Interviewer: The target is a LytTR family DNA-binding domain-containing protein from Flavobacterium.

Target sequence: MQINKNRKSFILCVKSYGDHRYIDSNEICYFQADNNSTDIHLKNGEMITAFKTLKHFETVLSNPFIRIHNSYIVNRNYISRIHTGNSLCYIKKTTIKLPFSKSYKANVDFIISEFANENYIET

Starting binder: PPFYPNRNSSIAELERQLDAVDNERARRARRIYEAAKAAGLRGRRLKRLLLMLVLIAMGVEVTVIPRVSQ

A model of the two together, with the target as the first chain:
Amino acid sequence: MQINKNRKSFILCVKSYGDHRYIDSNEICYFQADNNSTDIHLKNGEMITAFKTLKHFETVLSNPFIRIHNSYIVNRNYISRIHTGNSLCYIKKTTIKLPFSKSYKANVDFIISEFANENYIET
Amino acid sequence: PPFYPNRNSSIAELERQLDAVDNERARRARRIYEAAKAAGLRGRRLKRLLLMLVLIAMGVEVTVIPRVSQ
Repeated sequence: MQINKNRKSFILCVKSYGDHRYIDSNEICYFQADNNSTDIHLKNGEMITAFKTLKHFETVLSNPFIRIHNSYIVNRNYISRIHTGNSLCYIKKTTIKLPFSKSYKANVDFIISEFANENYIET
Repeated sequence: PPFYPNRNSSIAELERQLDAVDNERARRARRIYEAAKAAGLRGRRLKRLLLMLVLIAMGVEVTVIPRVSQ
């Protein structure tokens, strides 16, 4: 089964005063809750603040975006390492480490199994 | 400086962005901000209020436009 490779990207449309910006979903590394808003972290280091909760994004997003913590939805394609002993998810080409929680263990286990199937088993 | 405010924007930057918006929401947002300062709101709470007011005044809207699954 080839779930992620068969999904087309989505577009993040950011409207502001006199401007419309269209961001391909493949540019998004992760979403981070900030009170009742969400910070959207792009691969170029840019951060966009949205007046929508992380729960809102959870309801409209799908693979490769997976919720791993009350505060984080991660793009699986940007994960370089998952450390289960410390409950950390590492983001490619950065020093950023996102925690994951027991409440989302099933989602994290799914990510781990998918890597094993697609990217070979590493020893 | 980005014309797109976020939680890392400075108060000075947010104030400049609010002043750059020419509409009634921006004028009301400025009045609310000044009232909050006069009432003693300070620091992180004041900055958070200002960020929210600027985003509202600019009409910032973030929308996910999904594509059909294959």

Designer: Every structure here is computed, and every verdict on binding comes from those models rather than from measurement.

Interviewer: The first round changes the binder's R to P at position 67, a loop residue that hydrogen-bonds to target S9 and lies against S9 and F10. What does that do to affinity?

Designer: Predicted affinity stays about level. Proline loses the hydrogen bond but rests against target K8, S9 and F10, which may compensate. The starting design remains the parent sequence.

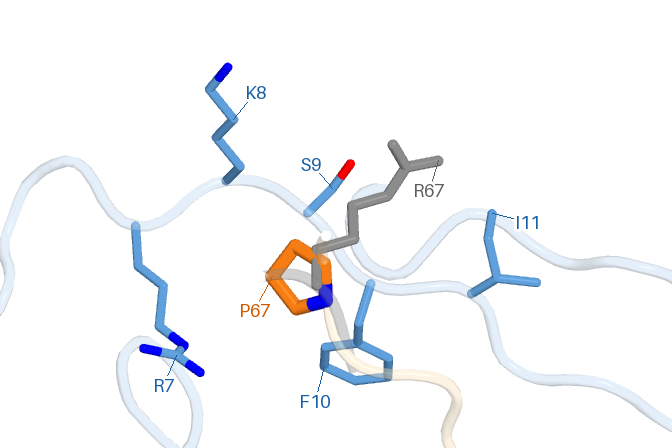
R to P at position 67 near target K8, S9 and F10, with the old side chain gray, the new one orange and target residues blue. Each close-up shows one of several predicted models, with close polar atoms joined by dashes; the text follows the consensus of the predictions, so the two can differ.

Interviewer: Next come V to F at position 21, M to V at 58, R to W at 67 and V to Y at 68. Binder V21 and M58 touch target Y17, R67 touches S9 and F10, and V68 has no lasting partner. How would this variant fare?

Designer: Likely worse than the parent. Y68 reaches target K8, but V58 shifts to S16, and the binder's backbone hydrogen bonds to Y17 disappear. That may contribute, though no substitution is isolated.

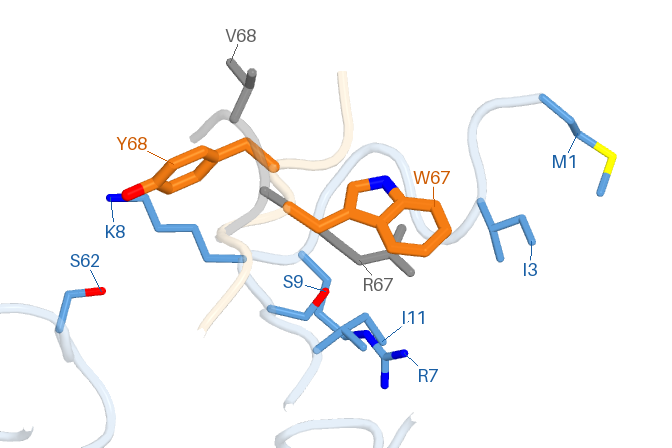
R to W at position 67 and V to Y at 68, near target K8, S9 and I11.

Interviewer: Take M to R at position 52, in the binder's third helix, against target F51. Does it gain or lose affinity?

Designer: It gains in the prediction and becomes the parent sequence. R52 still lies against F51. Arginine can set its positive charge against an aromatic ring, a possible explanation that the contacts alone don't establish.

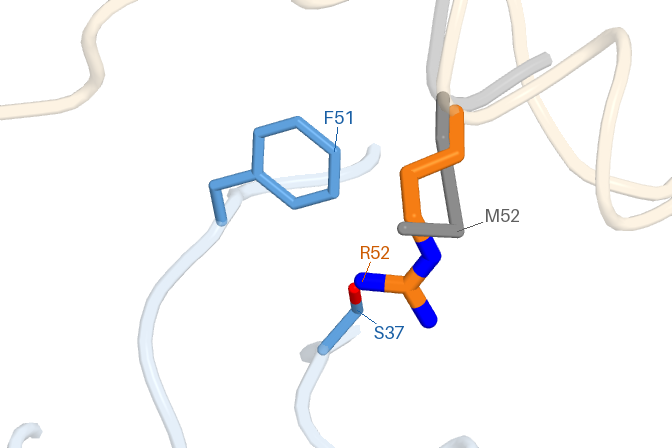
M to R at position 52, beside target S37 and F51.

Interviewer: Describe the effect of E to R at position 34, in the binder's second helix, with no stable target contact.

Designer: Predicted affinity holds steady, so the parent stays. The arginine finds no partner either, which probably makes the charge reversal harmless.

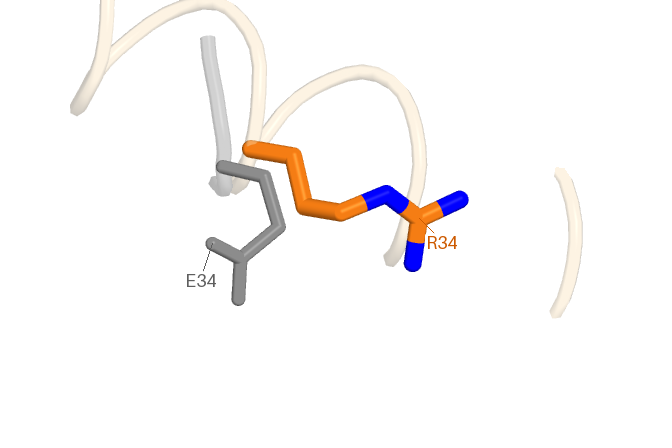
E to R at position 34, with no target residue near enough to draw.

Interviewer: Binder L55, in the third helix, rests on target T49 and F51. What does L to R at position 55 do?

Designer: It sharply reduces predicted affinity and is discarded. R55 hydrogen-bonds to T49 but leaves F51, while the binder loses contacts with target S16 and Y17. This spot seems to suit a hydrophobic side chain better than a long, charged one.

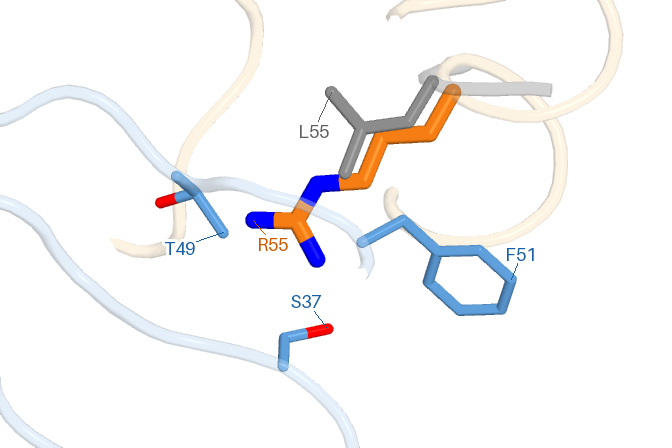
L to R at position 55, near target T49 and F51.

Interviewer: How would the binder fare with N to S at position 23, a loop residue that only grazes target Y17?

Designer: Likely on par with the parent, which stays. Serine makes no lasting contact, suggesting the asparagine contributes little.

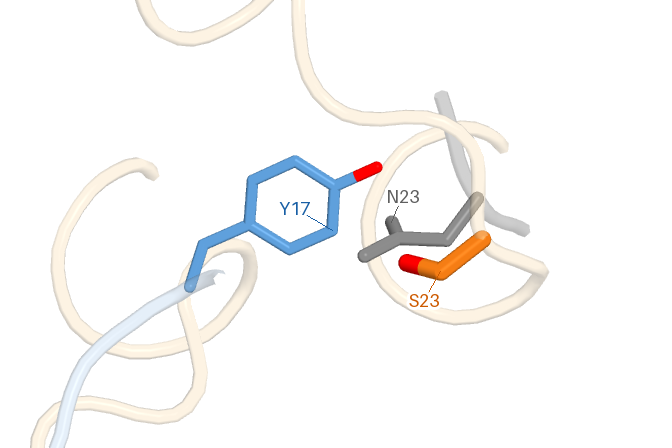
N to S at position 23, near target Y17.

Interviewer: Now combine R to A at position 16, N to S at 23, R to P at 67 and V to P at 68. Binder R16 and V68 lack steady partners, N23 brushes target Y17, and R67 meets S9, F10 and I11. Gain or loss?

Designer: A predicted gain, and all four carry forward. P67 lies against target K8, S9 and F10, while binder V62, I65 and P66 pick up target F57, I11 and F10, respectively. Consecutive prolines may stiffen the tail helpfully. However, S23 and P67 were each neutral alone, and no single substitution can take the credit.

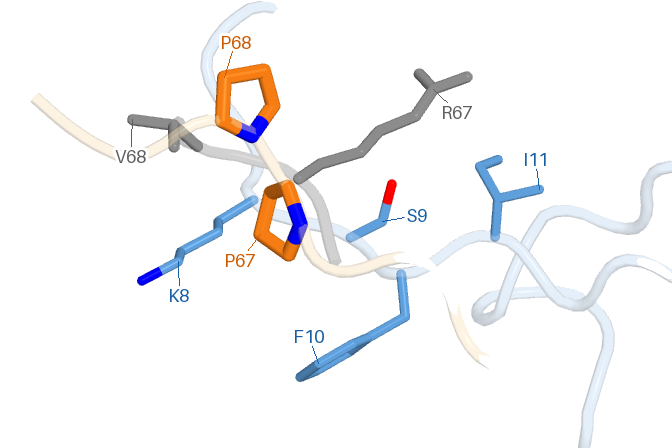
R to P at position 67 and V to P at 68, beside target K8, S9, F10 and I11.

Interviewer: Describe the result of N to Y at position 6, R to L at 7, D to E at 22 and E to K at 61. Binder N6 bonds to target M47, and R7 to Q32, D34 and D39. Binder D22 skims Y17, while E61 pairs with K15's backbone and forms a salt bridge with K52.

Designer: Predicted affinity falls steeply, with no reliable placement of the binder, so the parent stays. Removing salt bridges at both 7 and 61 is a plausible cause.

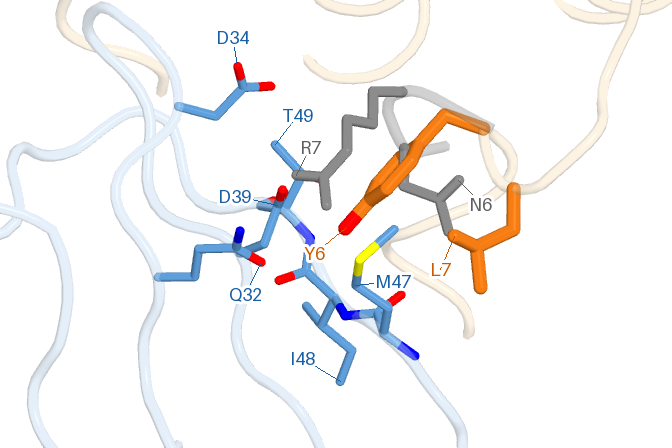
R to L at position 7 and N to Y at 6, overlaid on the parent's pose near target Q32, D34, D39 and M47.

Interviewer: What about P to T at position 5, N to K at 8, M to N at 58 and V to Q at 64? Binder P5 grazes target T49, N8 touches M47, M58 meets Y17, and V64 nestles among F10, F57, V60 and L61.

Designer: They greatly reduce predicted affinity and are dropped. The model cannot settle on a binding arrangement. Polar glutamine in that hydrophobic pocket is one suspect among the four.

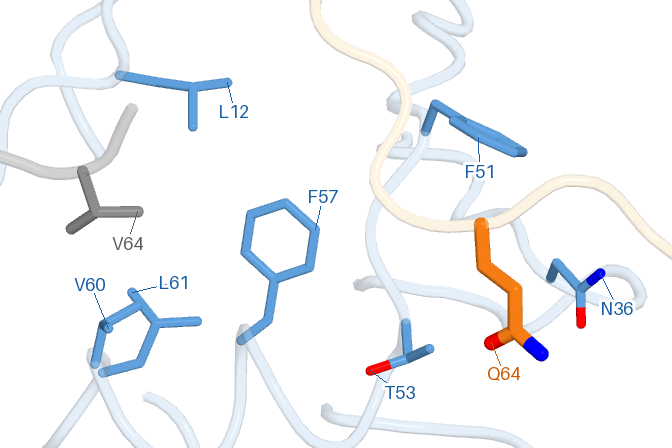
V to Q at position 64, overlaid on the parent's pose near target F57, V60 and L61.

Interviewer: Suppose the only substitution is E to K at position 61, the binder strand residue that meets target K15 and K52. How would it fare?

Designer: Likely far worse, so it isn't kept. Backbone pairing with K15 survives, but the salt bridge to K52 goes. A positive charge near these target lysines probably replaces attraction with repulsion.

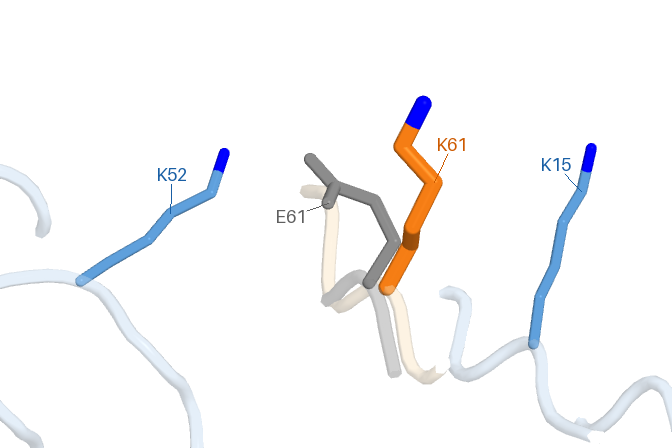
E to K at position 61, beside target K15 and K52.

Interviewer: Consider P to I at position 5, M to Q at 58, E to V at 61 and I to V at 65. The old residues meet target T49, Y17, the K15 and K52 pair, and I11, respectively. Is affinity gained or lost?

Designer: Much is lost in the prediction, and the parent stays. The binder sits differently, with V61 pairing to target C13 and V65 to S9. Its strand has slipped two residues along the target's, perhaps partly because the salt bridge no longer anchors it.

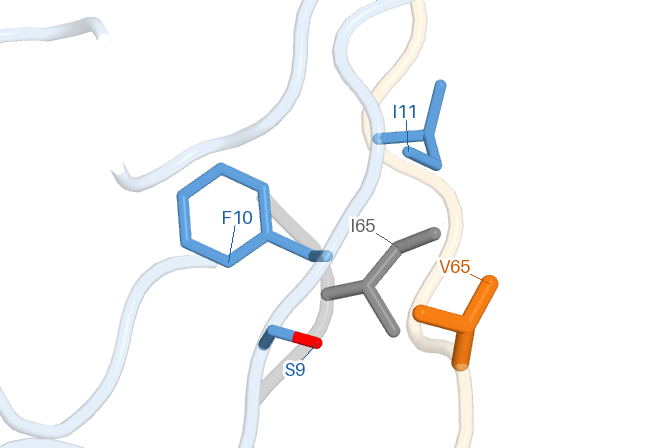
I to V at position 65 near target S9, F10 and I11, with the old binder overlaid on the new pose.

Interviewer: Describe the effect of E to L at position 61, again the partner of target K15 and K52.

Designer: Predicted affinity drops sharply, and leucine is rejected. It keeps the backbone bond but cannot form the salt bridge. Since it is uncharged, repulsion is unlikely to be the whole story at this position.

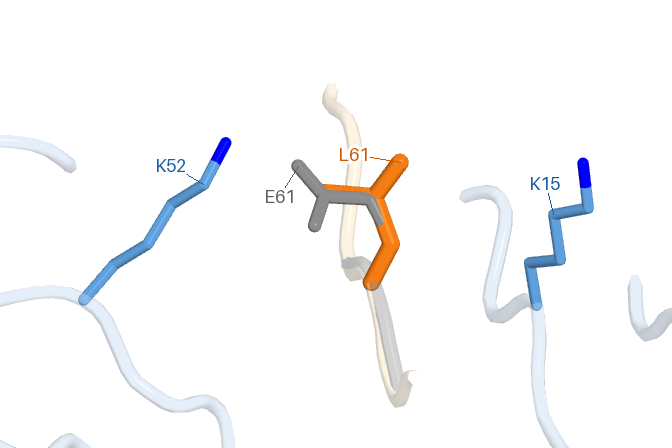
E to L at position 61, beside target K15 and K52.

Interviewer: Next are Y to W at position 4, R to Q at 7, D to M at 22 and R to V at 52. Binder Y4 touches target V14 and R21 and hydrogen-bonds to D19. Binder R7 engages Q32, D34 and D39, D22 brushes Y17, and R52 covers F51. What happens to affinity?

Designer: It is predicted to plunge, with no dependable model of the complex, so nothing carries forward. Losing R7's charge and Y4's hydroxyl could matter, as could replacing R52.

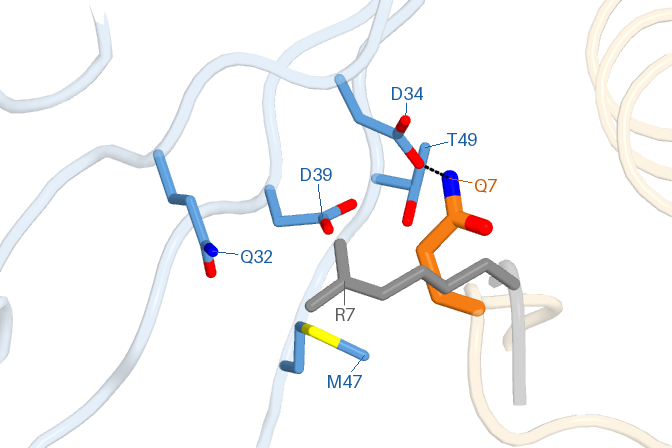
R to Q at position 7, near target Q32, D34 and D39.

Interviewer: How would the binder fare with A to E at position 20, V to S at 60, E to D at 61 and V to A at 64? Binder A20 grazes target Y17, V60 touches S16, E61 meets K15 and K52, and V64 fills the hydrophobic pocket.

Designer: Likely far worse than the parent, which stays. D61 preserves the salt bridge, so that bond is not sufficient. A64 keeps target F10 and V60 but no longer reaches F57 or L61, suggesting an underfilled pocket, though the other substitutions may contribute.

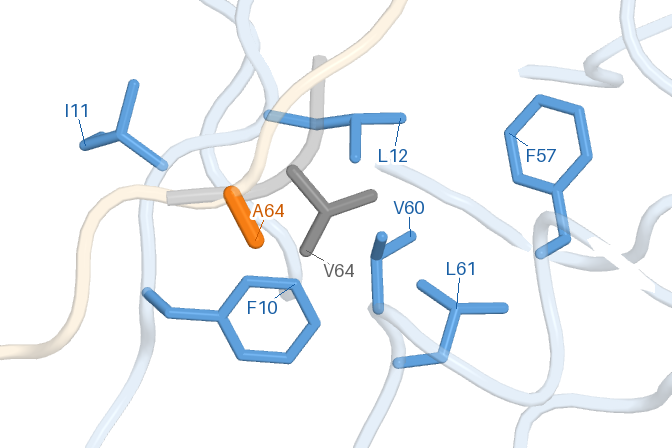
V to A at position 64, near target F10, F57, V60 and L61.

Interviewer: Take V to L at position 21, E to D at 61, and V to I at both 62 and 64. Binder V21 touches target Y17, E61 meets K15 and K52, V62 sits against L12, V14, A50 and F57, and V64 occupies its pocket. Gain or loss?

Designer: A large predicted loss, so these are dropped. L21 leaves target Y17, and the shorter D61 misses K52 this time. I62 loses F57, and I64 trades L61 for L12. The extra bulk may fit poorly, but that isn't tested separately.

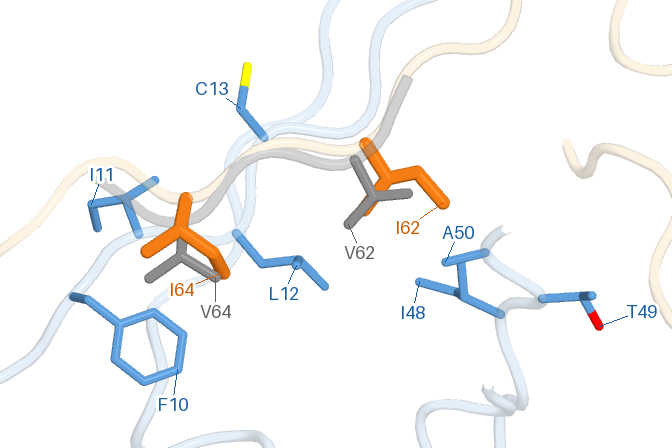
V to I at positions 62 and 64, near target F10, L12 and A50.

Interviewer: Describe the change from E to Q at position 61, opposite target K15 and K52.

Designer: Predicted affinity falls, though less than with lysine or leucine, and the parent stays. Glutamine keeps the backbone pairing and nearly the same shape but loses the salt bridge, pointing to a role for the charge itself.

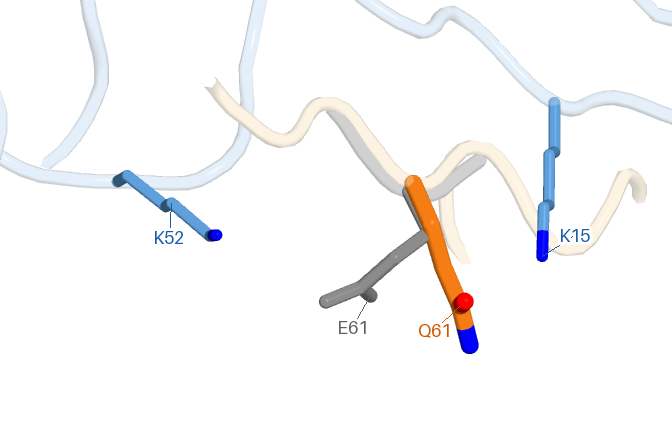
E to Q at position 61, beside target K15 and K52.

Interviewer: What do P to N at position 2, S to Q at 9, E to R at 34 and A to G at 57 do? Only binder P2 has a steady contact, with target D19.

Designer: They raise predicted affinity, giving a new parent sequence. None of the new residues holds a target contact, but binder F3 now hydrogen-bonds through its backbone to target S16 and rests on G18 and D19. The benefit may be indirect, and can't be assigned to one substitution.

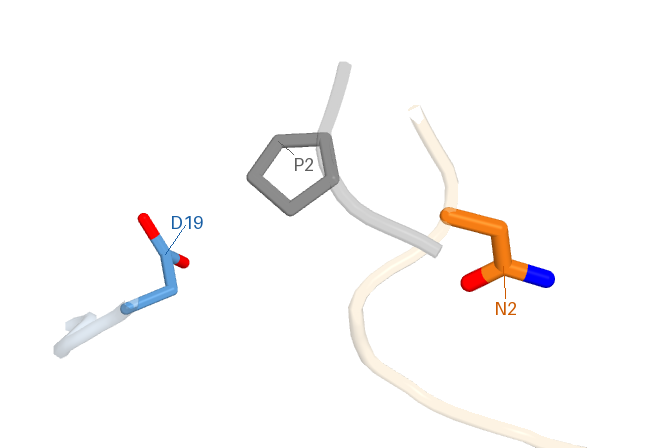
P to N at position 2, near target D19.

Interviewer: How would Y to F at position 4, R to V at 7, and V to I at 62 and 64 fare? Binder Y4 bonds to target D19, R7 to Q32, D34 and D39, and the valines occupy the hydrophobic patch around F57.

Designer: Likely far worse, with no trustworthy docking, so the parent stays. The variant removes the hydroxyl at 4 and the charge at 7 while enlarging both valines, and any of these could contribute.

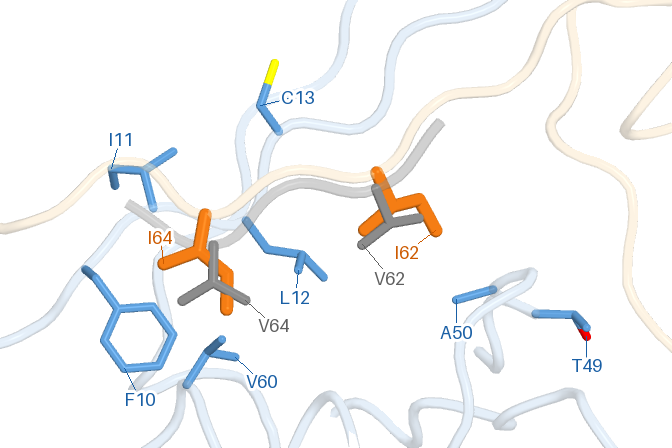
V to I at positions 62 and 64, near target F10, L12, A50 and V60.

Interviewer: Does V to N at position 64 gain or lose affinity? The valine contacts target F10, F57, V60 and L61.

Designer: It loses heavily in the prediction and is rejected. Asparagine only skims target I11, L12 and V60. Its polar amide probably suits this pocket poorly, and it favors a strand less than valine does.

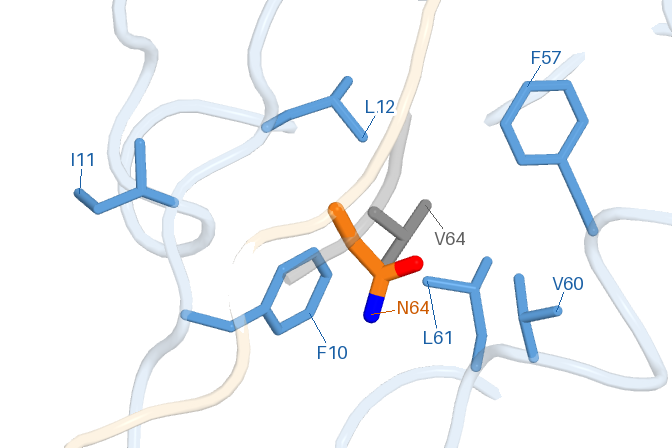
V to N at position 64, near target I11, L12, F57 and V60.

Interviewer: Which design comes out best?

Designer: The current parent, predicted to bind far better than the start, with a confidently modelled interface. It carries R52, then A16, S23, P67 and P68, then N2, Q9, R34 and G57.

Final sequence: PNFYPNRNQSIAELEAQLDAVDSERARRARRIYRAAKAAGLRGRRLKRLLLRLVLIGMGVEVTVIPPPSQ

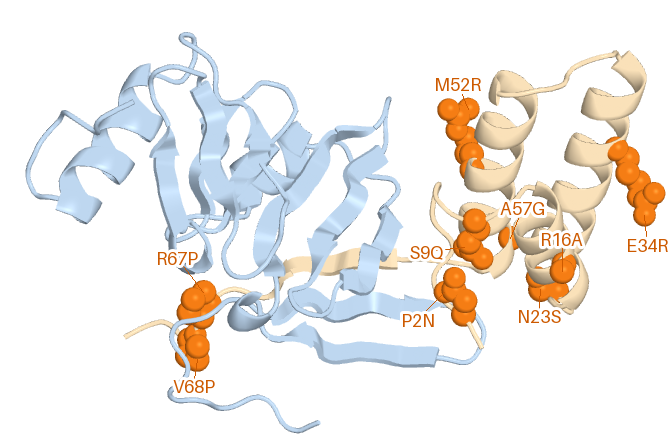
The final complex, with the target pale blue, the binder pale orange and side chains differing from the start as orange spheres.

Interviewer: What does this target want from a binder?

Designer: The predictions favor a strand at binder positions 61 to 65, paired with the target backbone from K15 to I11. They favor valines at 62 and 64 against the hydrophobic patch, and glutamate at 61 near the target's lysines, although its salt bridge is absent from the final model. In the binder's third helix, they favor arginine at 52 by target F51, and leucine over arginine at 55.

Binder Y4 at target D19, R7 at the acidic D34 and D39, M58 at Y17 and the proline-rich tail by F10 also look worth keeping, though that evidence comes from combined substitutions. The predictions argue against a polar residue at 64, a neutral or positive one at 61, and changes that shift the strand's pairing.